# Mutating a nanobody against thioredoxin

The target is thioredoxin from Mycobacteriaceae: MTTQDITAERFNETIINNEIVLVDFWASWCGPCRAFAPTFAASSEKHPDVVHAKVDTEAEQQLAAAADIRSIPTLMAFKKGKLVFNQAGALPPAALEELVQKVKEFDIDAAMAEQENGQPE

The starting binder is a nanobody: QVQLVESGGGLVQPGGSLRLSCVDSRSSGRYFMSNWYRQAPGKERELVAALLNGIGTSYADSVKGRFTISRDNAKNTVYLQMRDLKPEDTAVYYCNLHSSGTNLGDPWGQGTQVTVSS

The two are predicted to dock like this:
Amino acid sequence: MTTQDITAERFNETIINNEIVLVDFWASWCGPCRAFAPTFAASSEKHPDVVHAKVDTEAEQQLAAAADIRSIPTLMAFKKGKLVFNQAGALPPAALEELVQKVKEFDIDAAMAEQENGQPE
Amino acid sequence: QVQLVESGGGLVQPGGSLRLSCVDSRSSGRYFMSNWYRQAPGKERELVAALLNGIGTSYADSVKGRFTISRDNAKNTVYLQMRDLKPEDTAVYYCNLHSSGTNLGDPWGQGTQVTVSS
Repeated sequence: MTTQDITAERFNETIINNEIVLVDFWASWCGPCRAFAPTFAASSEKHPDVVHAKVDTEAEQQLAAAADIRSIPTLMAFKKGKLVFNQAGALPPAALEELVQKVKEFDIDAAMAEQENGQPE
Repeated sequence: QVQLVESGGGLVQPGGSLRLSCVDSRSSGRYFMSNWYRQAPGKERELVAALLNGIGTSYADSVKGRFTISRDNAKNTVYLQMRDLKPEDTAVYYCNLHSSGTNLGDPWGQGTQVTVSS
């Protein structure tokens, strides 16, 4: 298993220090969360260059509240610290793989460069 | 309508200080993370500071000990206090706020220019 359990104290450092971070907000009482866990773990083994973080919302209630988690599981994706995906509900394996590929291909710097290279006034 | 307005930039000598502001004209929301980025000409935009609301802060190694991010929740304003500025800090600085329900993040604002020149 290459997934990482993270706490509120480690959340910012995890997001800042890694180019791509996926976050699974979960709890042990949540059946759909348990059903999603193998899919998330398999993705972490396939993509060792992508951090797959898990946040136990029972243990990290302040973080869950700060992130406005209203239902679980919730999956977030960050690229270079920018939130680029935030959806309640689990993803099937094919959809999670597609998300990882889309995040890897998302060019945050080219989009910013196009904004700066837009018509100067 | 999202309106993020960065301000507080300017021309400063090396070793100087500036405080940048990011004002969101929306009502106080459930922002869980507030970030400052910078982009020098011809370079990639880089994250320099992050604040997880009510939890803590983190900084890029290049600015640790010199920059401090903070938030005034009553004014819905995020600050970046920059001290001991160096020519390498010359860039356009952008804020980005993460609120609940955002799938692609908010659009970038126009930024505020910081120029450090002897």

The target site combines helical residues (Ala8, Phe11, Asn12, Ile15, Ile16 and the stretch from Gln62 to Ala67) with strand and loop residues running from Met76 to Asn86. Ile108 and Met112 lie alongside. The nanobody meets this surface with all three CDR loops and part of its framework.

All structures and binding outcomes here come from computation, not measurement. Numbering is sequential along each chain and follows no antibody scheme. Each step mutates the binder and compares it with the reference, the best design so far.

## Step 1: R30F and L104S

Q: What happens when Arg30 in CDR1 becomes phenylalanine and Leu104 in CDR3 becomes serine?

A: Predicted binding is sharply reduced, so the reference stays. Arg30 forms a salt bridge with the target's Asp68, though it also lies near the target's like-charged Arg70. Leu104 only grazes target Leu83 and Val84. Phenylalanine cannot keep the salt bridge, but the variant has no reliable pose and neither mutation can be blamed alone.

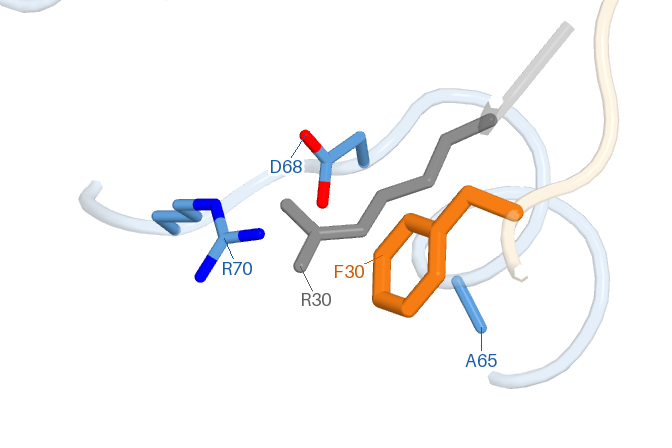
R30F laid onto the reference pose near target Ala65, Asp68 and Arg70, with the old side chain gray, the new one orange and target residues blue. Each close-up shows one of several predicted models, with close polar atoms joined by dashes; the text goes by what most predictions agree on, which may be fewer bonds.

## Step 2: I55L and G56Y

Q: How does CDR2 respond to leucine at 55 and tyrosine at 56?

A: Predicted binding is essentially unchanged, and neither is kept. Ile55 rests against target Ala8 and Gln62, whereas leucine keeps only Gln62. Tyr56 takes over Ala8, hydrogen-bonds to Gln62 and retains glycine's backbone bond to target Asn12. Binder Phe32 and Leu52 each lose a contact, so gains and losses may cancel.

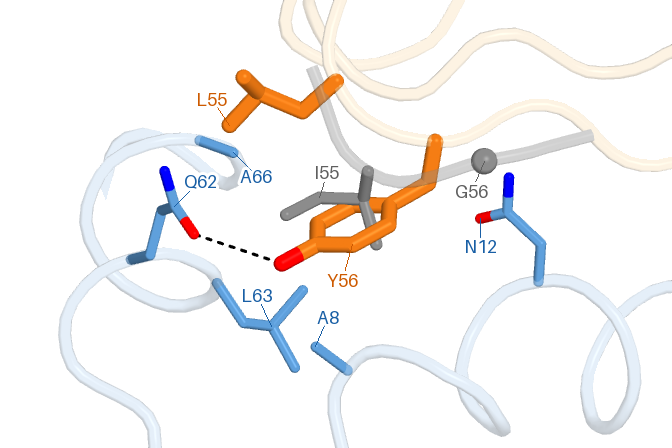
I55L and G56Y with target Ala8, Asn12 and Gln62.

## Step 3: L52P

Q: What does proline do in place of Leu52 in CDR2?

A: The variant ranks far worse and is dropped. Leucine lies against target Phe11, Asn12 and Leu63, while the proline variant cannot be docked with confidence. Proline restricts the backbone and lacks an amide hydrogen, so it may distort the loop.

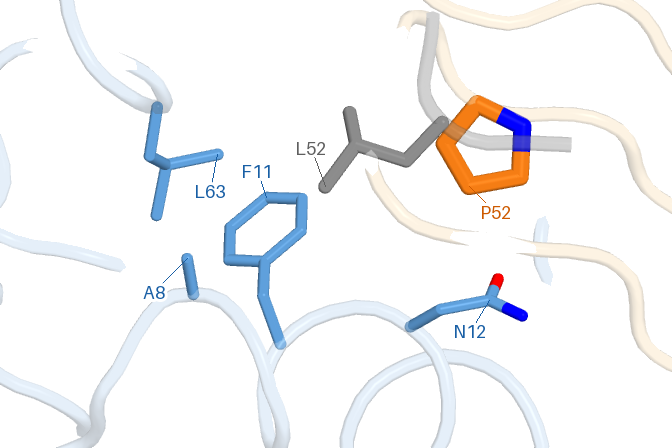
L52P with target Phe11, Asn12 and Leu63.

## Step 4: T102H

Q: What follows from putting histidine at 102 in CDR3?

A: Predicted affinity is about the same, and the reference stands. Both threonine and histidine merely brush target Asn86. Binder Trp108 loses its packing against target Lys82 and Ile108, at no evident cost.

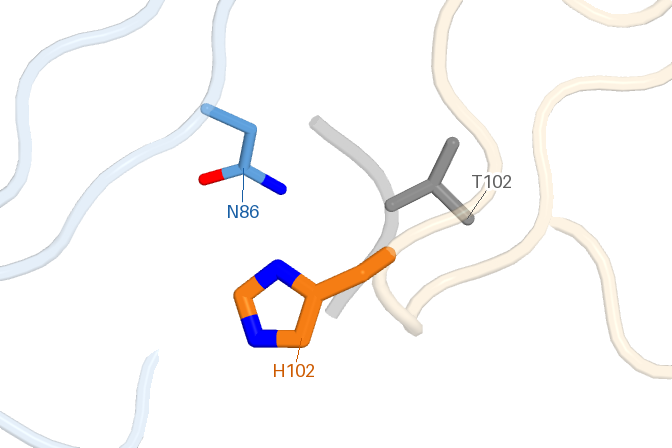
T102H beside target Asn86.

## Step 5: H98L and G105L

Q: How do two leucines in CDR3 fare?

A: The pair underperforms badly in silico and is discarded. His98 hydrogen-bonds to the backbone of target Gly81 and leans on Lys82 and Leu83, while Gly105 pairs backbone to backbone with that same Leu83. No dependable pose emerges for the variant. Leucine cannot make histidine's side-chain bond and may crowd position 105, but these effects are not separated.

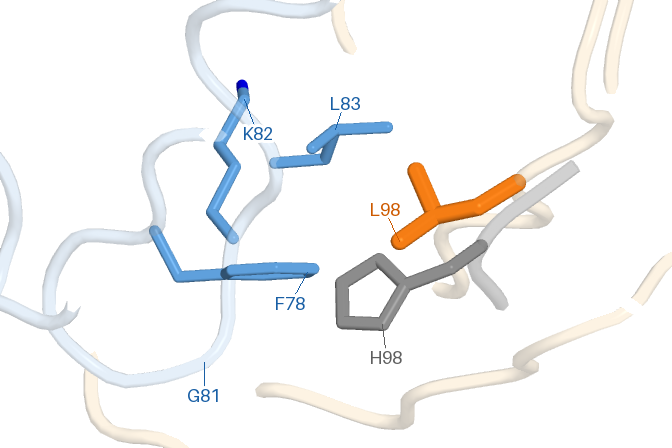
H98L with target Gly81, Lys82 and Leu83.

## Step 6: S58G

Q: What is the effect of removing the Ser58 side chain in CDR2?

A: Predicted binding is improved, and S58G enters the reference. Serine sits against target Asn12, whereas glycine only skims Asn12 and Ile16. Binder Met33 gains contact with target Phe78, and binder Leu52 loses Asn12. The extra room may let the nanobody settle differently against the helix.

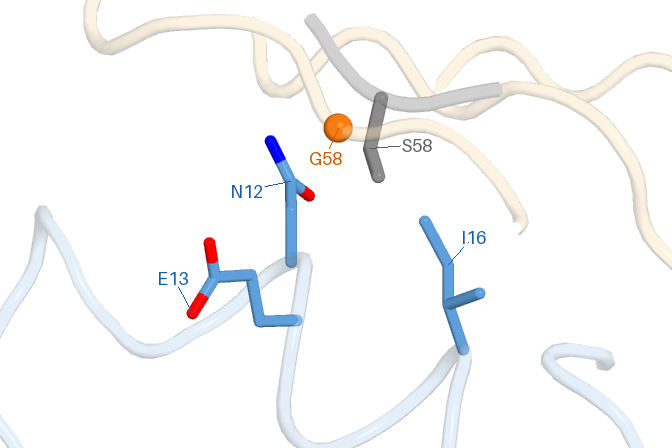
S58G with target Asn12, Glu13 and Ile16.

## Step 7: L52T

Q: How does threonine compare with leucine at 52?

A: This variant is expected to be a stronger binder and becomes the reference. Leucine's nonpolar contacts with target Phe11 and Leu63 give way to a hydrogen bond with target Asn12. Binder Met33 now reaches Phe11. A small polar residue seems to satisfy the asparagine while leaving the aromatic ring to a neighbor.

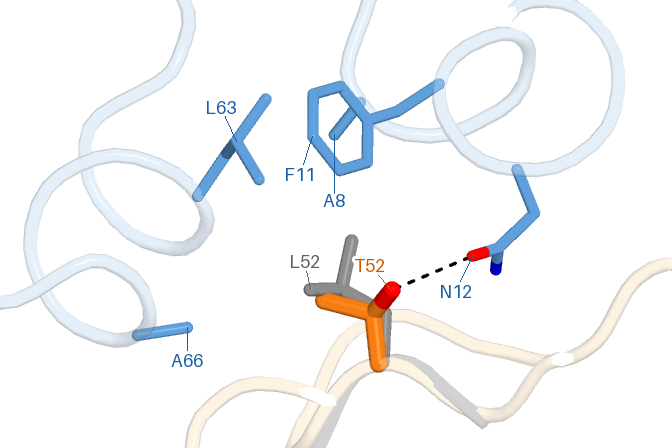
L52T with target Phe11, Asn12 and Leu63.

## Step 8: T57S

Q: What if Thr57 in CDR2 loses its methyl group?

A: The design ranks about level, so threonine stays. Both residues have only marginal contact with target Asn12, which suggests the methyl contributes little. Elsewhere, binder Leu104 loses contact with target Val84.

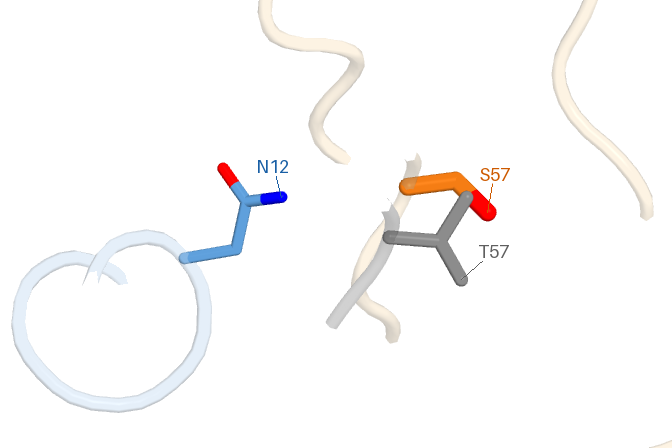
T57S beside target Asn12.

## Step 9: D106N

Q: What does neutralizing Asp106 in CDR3 do?

A: Predicted binding is effectively unchanged, and the mutation is not adopted. Both residues hydrogen-bond to target Lys82 through their own backbone, which probably explains why the charge matters little.

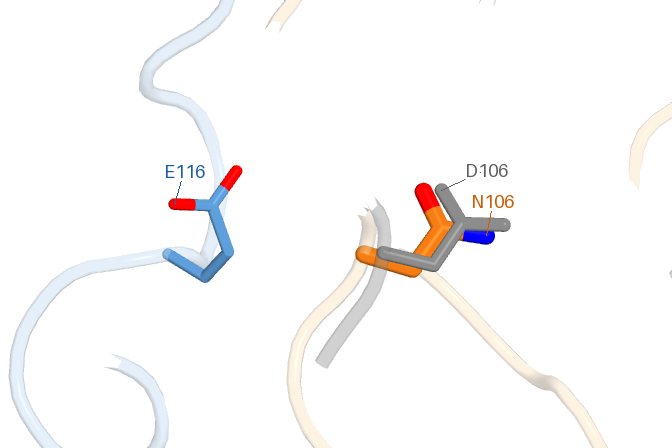
D106N with target Glu116.

## Step 10: P107F

Q: What happens with phenylalanine at 107 in CDR3?

A: Predicted affinity is lower, so Pro107 remains. Proline rests on target Met112, while phenylalanine meets target Glu121 instead. Binder Arg45 picks up Met112, and binder Asp106 gains a salt bridge to target Lys82. However, binder Asn96 and Asp106 lose hydrogen bonds to Lys82, and binder Trp108 loses its bond to the target's Ile108 backbone. Proline may hold this stretch in shape.

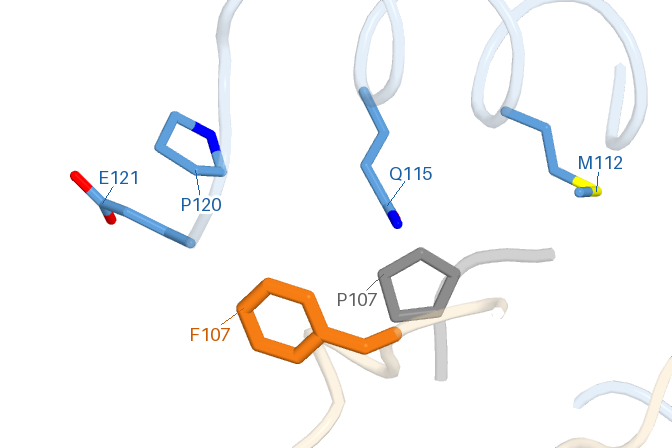
P107F with target Met112 and Glu121.

## Step 11: F32L

Q: How does leucine compare with Phe32 in CDR1?

A: It ranks worse and is set aside. The phenyl ring nestles among target Phe11, Ala66, Ala67, Met76 and Phe78. Leucine keeps the alanines and methionine but misses both aromatic rings, apparently underfilling the hydrophobic pocket. Binder Met33 gains target Ile15, which does not make up the difference.

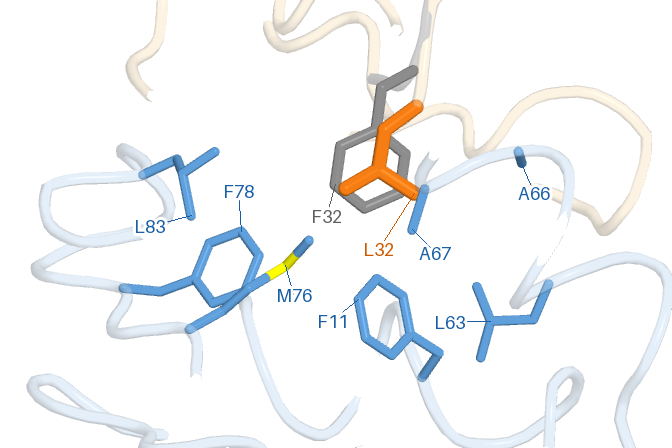
F32L with target Phe11, Ala66, Ala67, Met76 and Phe78.

## Step 12: T52I

Q: What if Thr52 becomes isoleucine, which is also branched at its beta carbon?

A: Predicted binding is reduced, and threonine is retained. Isoleucine touches target Phe11, Asn12 and Leu63, but the hydrogen bond to Asn12 disappears, as does binder Met33's contact with Phe11. Together with the leucine comparison, this suggests that a small hydroxyl-bearing residue suits the spot better than hydrophobic bulk.

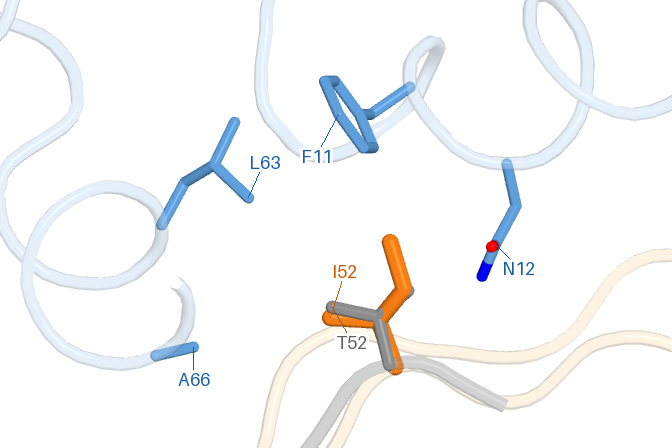
T52I with target Phe11, Asn12 and Leu63.

## Step 13: G29S

Q: What does serine do at 29 in CDR1?

A: Predicted affinity hardly moves, and the reference keeps glycine. Neither residue makes lasting contact with the target.

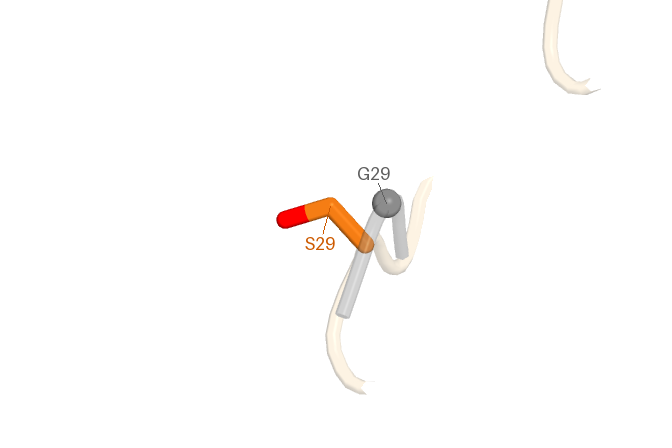
G29S, with no target residue close enough to be drawn.

## Step 14: N53R and H98Q

Q: How do arginine at 53 in CDR2 and glutamine at 98 in CDR3 fare together?

A: The pair outperforms the reference in silico and replaces it. Asn53 scarcely reaches target Ala66, whereas the longer arginine hydrogen-bonds to its backbone. His98 at this stage bonds to the backbone of target Leu83. Glutamine bonds to both that backbone and Gly81's, keeping the packing on Lys82 but not on Leu83.

Binder Ser100 gains contacts with target Ala67 and Asn86, and binder Leu104 with target Phe106, while binder Asn96 and Asp106 lose their bonds to Lys82. The added bonds to target backbone plausibly help, but neither mutation is tested alone.

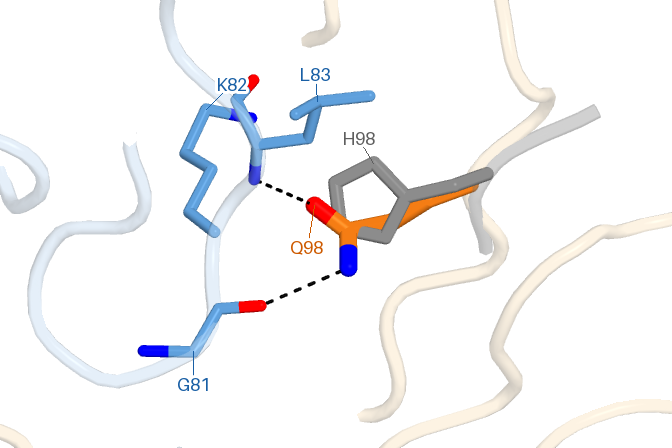
H98Q with target Gly81, Lys82 and Leu83.

## Step 15: T57L

Q: What does leucine do at 57 in CDR2?

A: The variant is expected to be a much weaker binder and is dropped. Like threonine, leucine only grazes target Asn12, so local contacts do not explain the result. Binder Lys64 gains a salt bridge with target Glu13, but binder Phe32, Met33 and Tyr37 lose contacts with target Met76, Phe78 and Lys82, respectively. Since serine is tolerated, the larger nonpolar side chain may shift the pose.

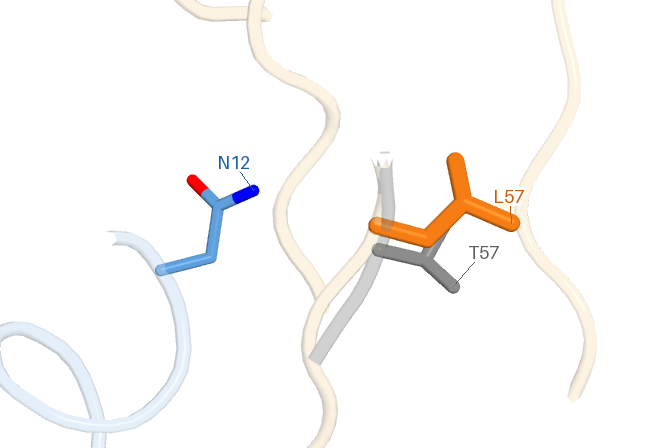
T57L beside target Asn12.

## Step 16: F32W

Q: What happens with tryptophan at 32 in CDR1?

A: Predicted affinity is lower, and Phe32 stays. Tryptophan keeps all of phenylalanine's partners and adds target Leu63. Binder Leu47 gains target Ile15, binder Ile55 trades target Gln62 for Phe11, and binder Pro107 loses target Met112. The larger ring may nudge the nanobody out of position. With leucine also ranking worse, the pocket seems sized for phenylalanine.

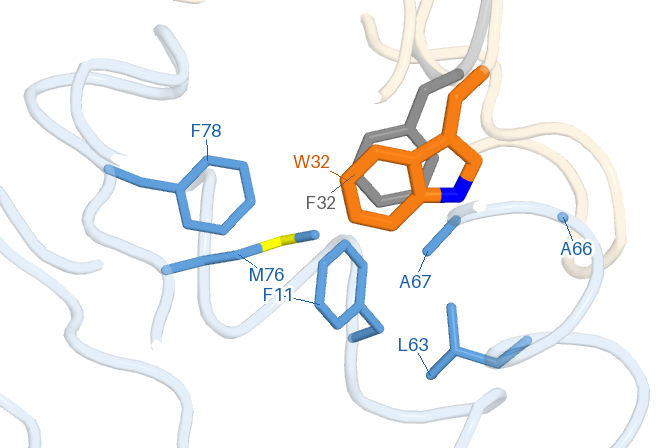
F32W with target Phe11, Leu63, Met76 and Phe78.

## The final design

The best design carries L52T, N53R, S58G and H98Q. It ranks far better than the start, and its interface is predicted with confidence.

Its sequence is: QVQLVESGGGLVQPGGSLRLSCVDSRSSGRYFMSNWYRQAPGKERELVAALTRGIGTGYADSVKGRFTISRDNAKNTVYLQMRDLKPEDTAVYYCNLQSSGTNLGDPWGQGTQVTVSS

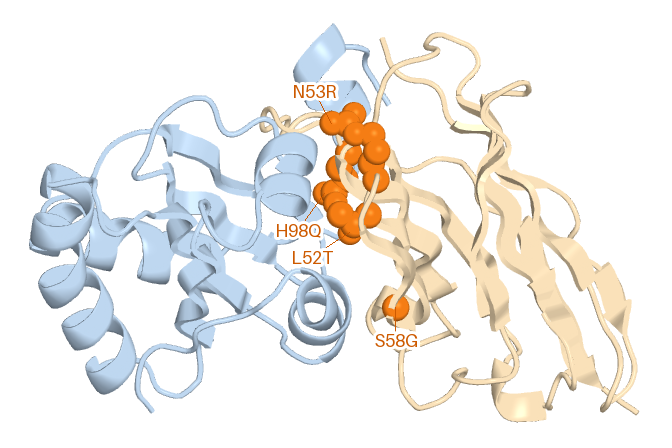
The whole final complex, with the target pale blue, the binder pale orange and side chains that differ from the start as orange spheres.

## What this target wants from a binder

The predictions favor a closely fitted hydrophobic center: phenylalanine at binder position 32, with Met33 alongside, against target Phe11 and Phe78. Near target Asn12, they favor small binder residues, namely a hydrogen-bonding threonine at 52, threonine or serine at 57, and glycine at 58.

Exposed target backbone appears to suit hydrogen-bond donors. Binder Arg53 and Gln98, favored as a pair, reach target Ala66, Gly81 and Leu83. Binder Pro107 is preferred over phenylalanine against target Met112. The framework also contributes in the model, although it is not varied: Tyr37 bonds to target backbone, Leu47 covers target Ile16, and Glu44 and Arg45 form salt bridges with target Lys80 and Asp109.

The predictions argue against leucine or tryptophan at binder position 32, proline or larger hydrophobic residues at 52, and leucine at 57. They also disfavor the pairs R30F with L104S and H98L with G105L. The mutations tried at 29, 102 and 106 make little difference, and extra contacts alone do not ensure better predicted binding.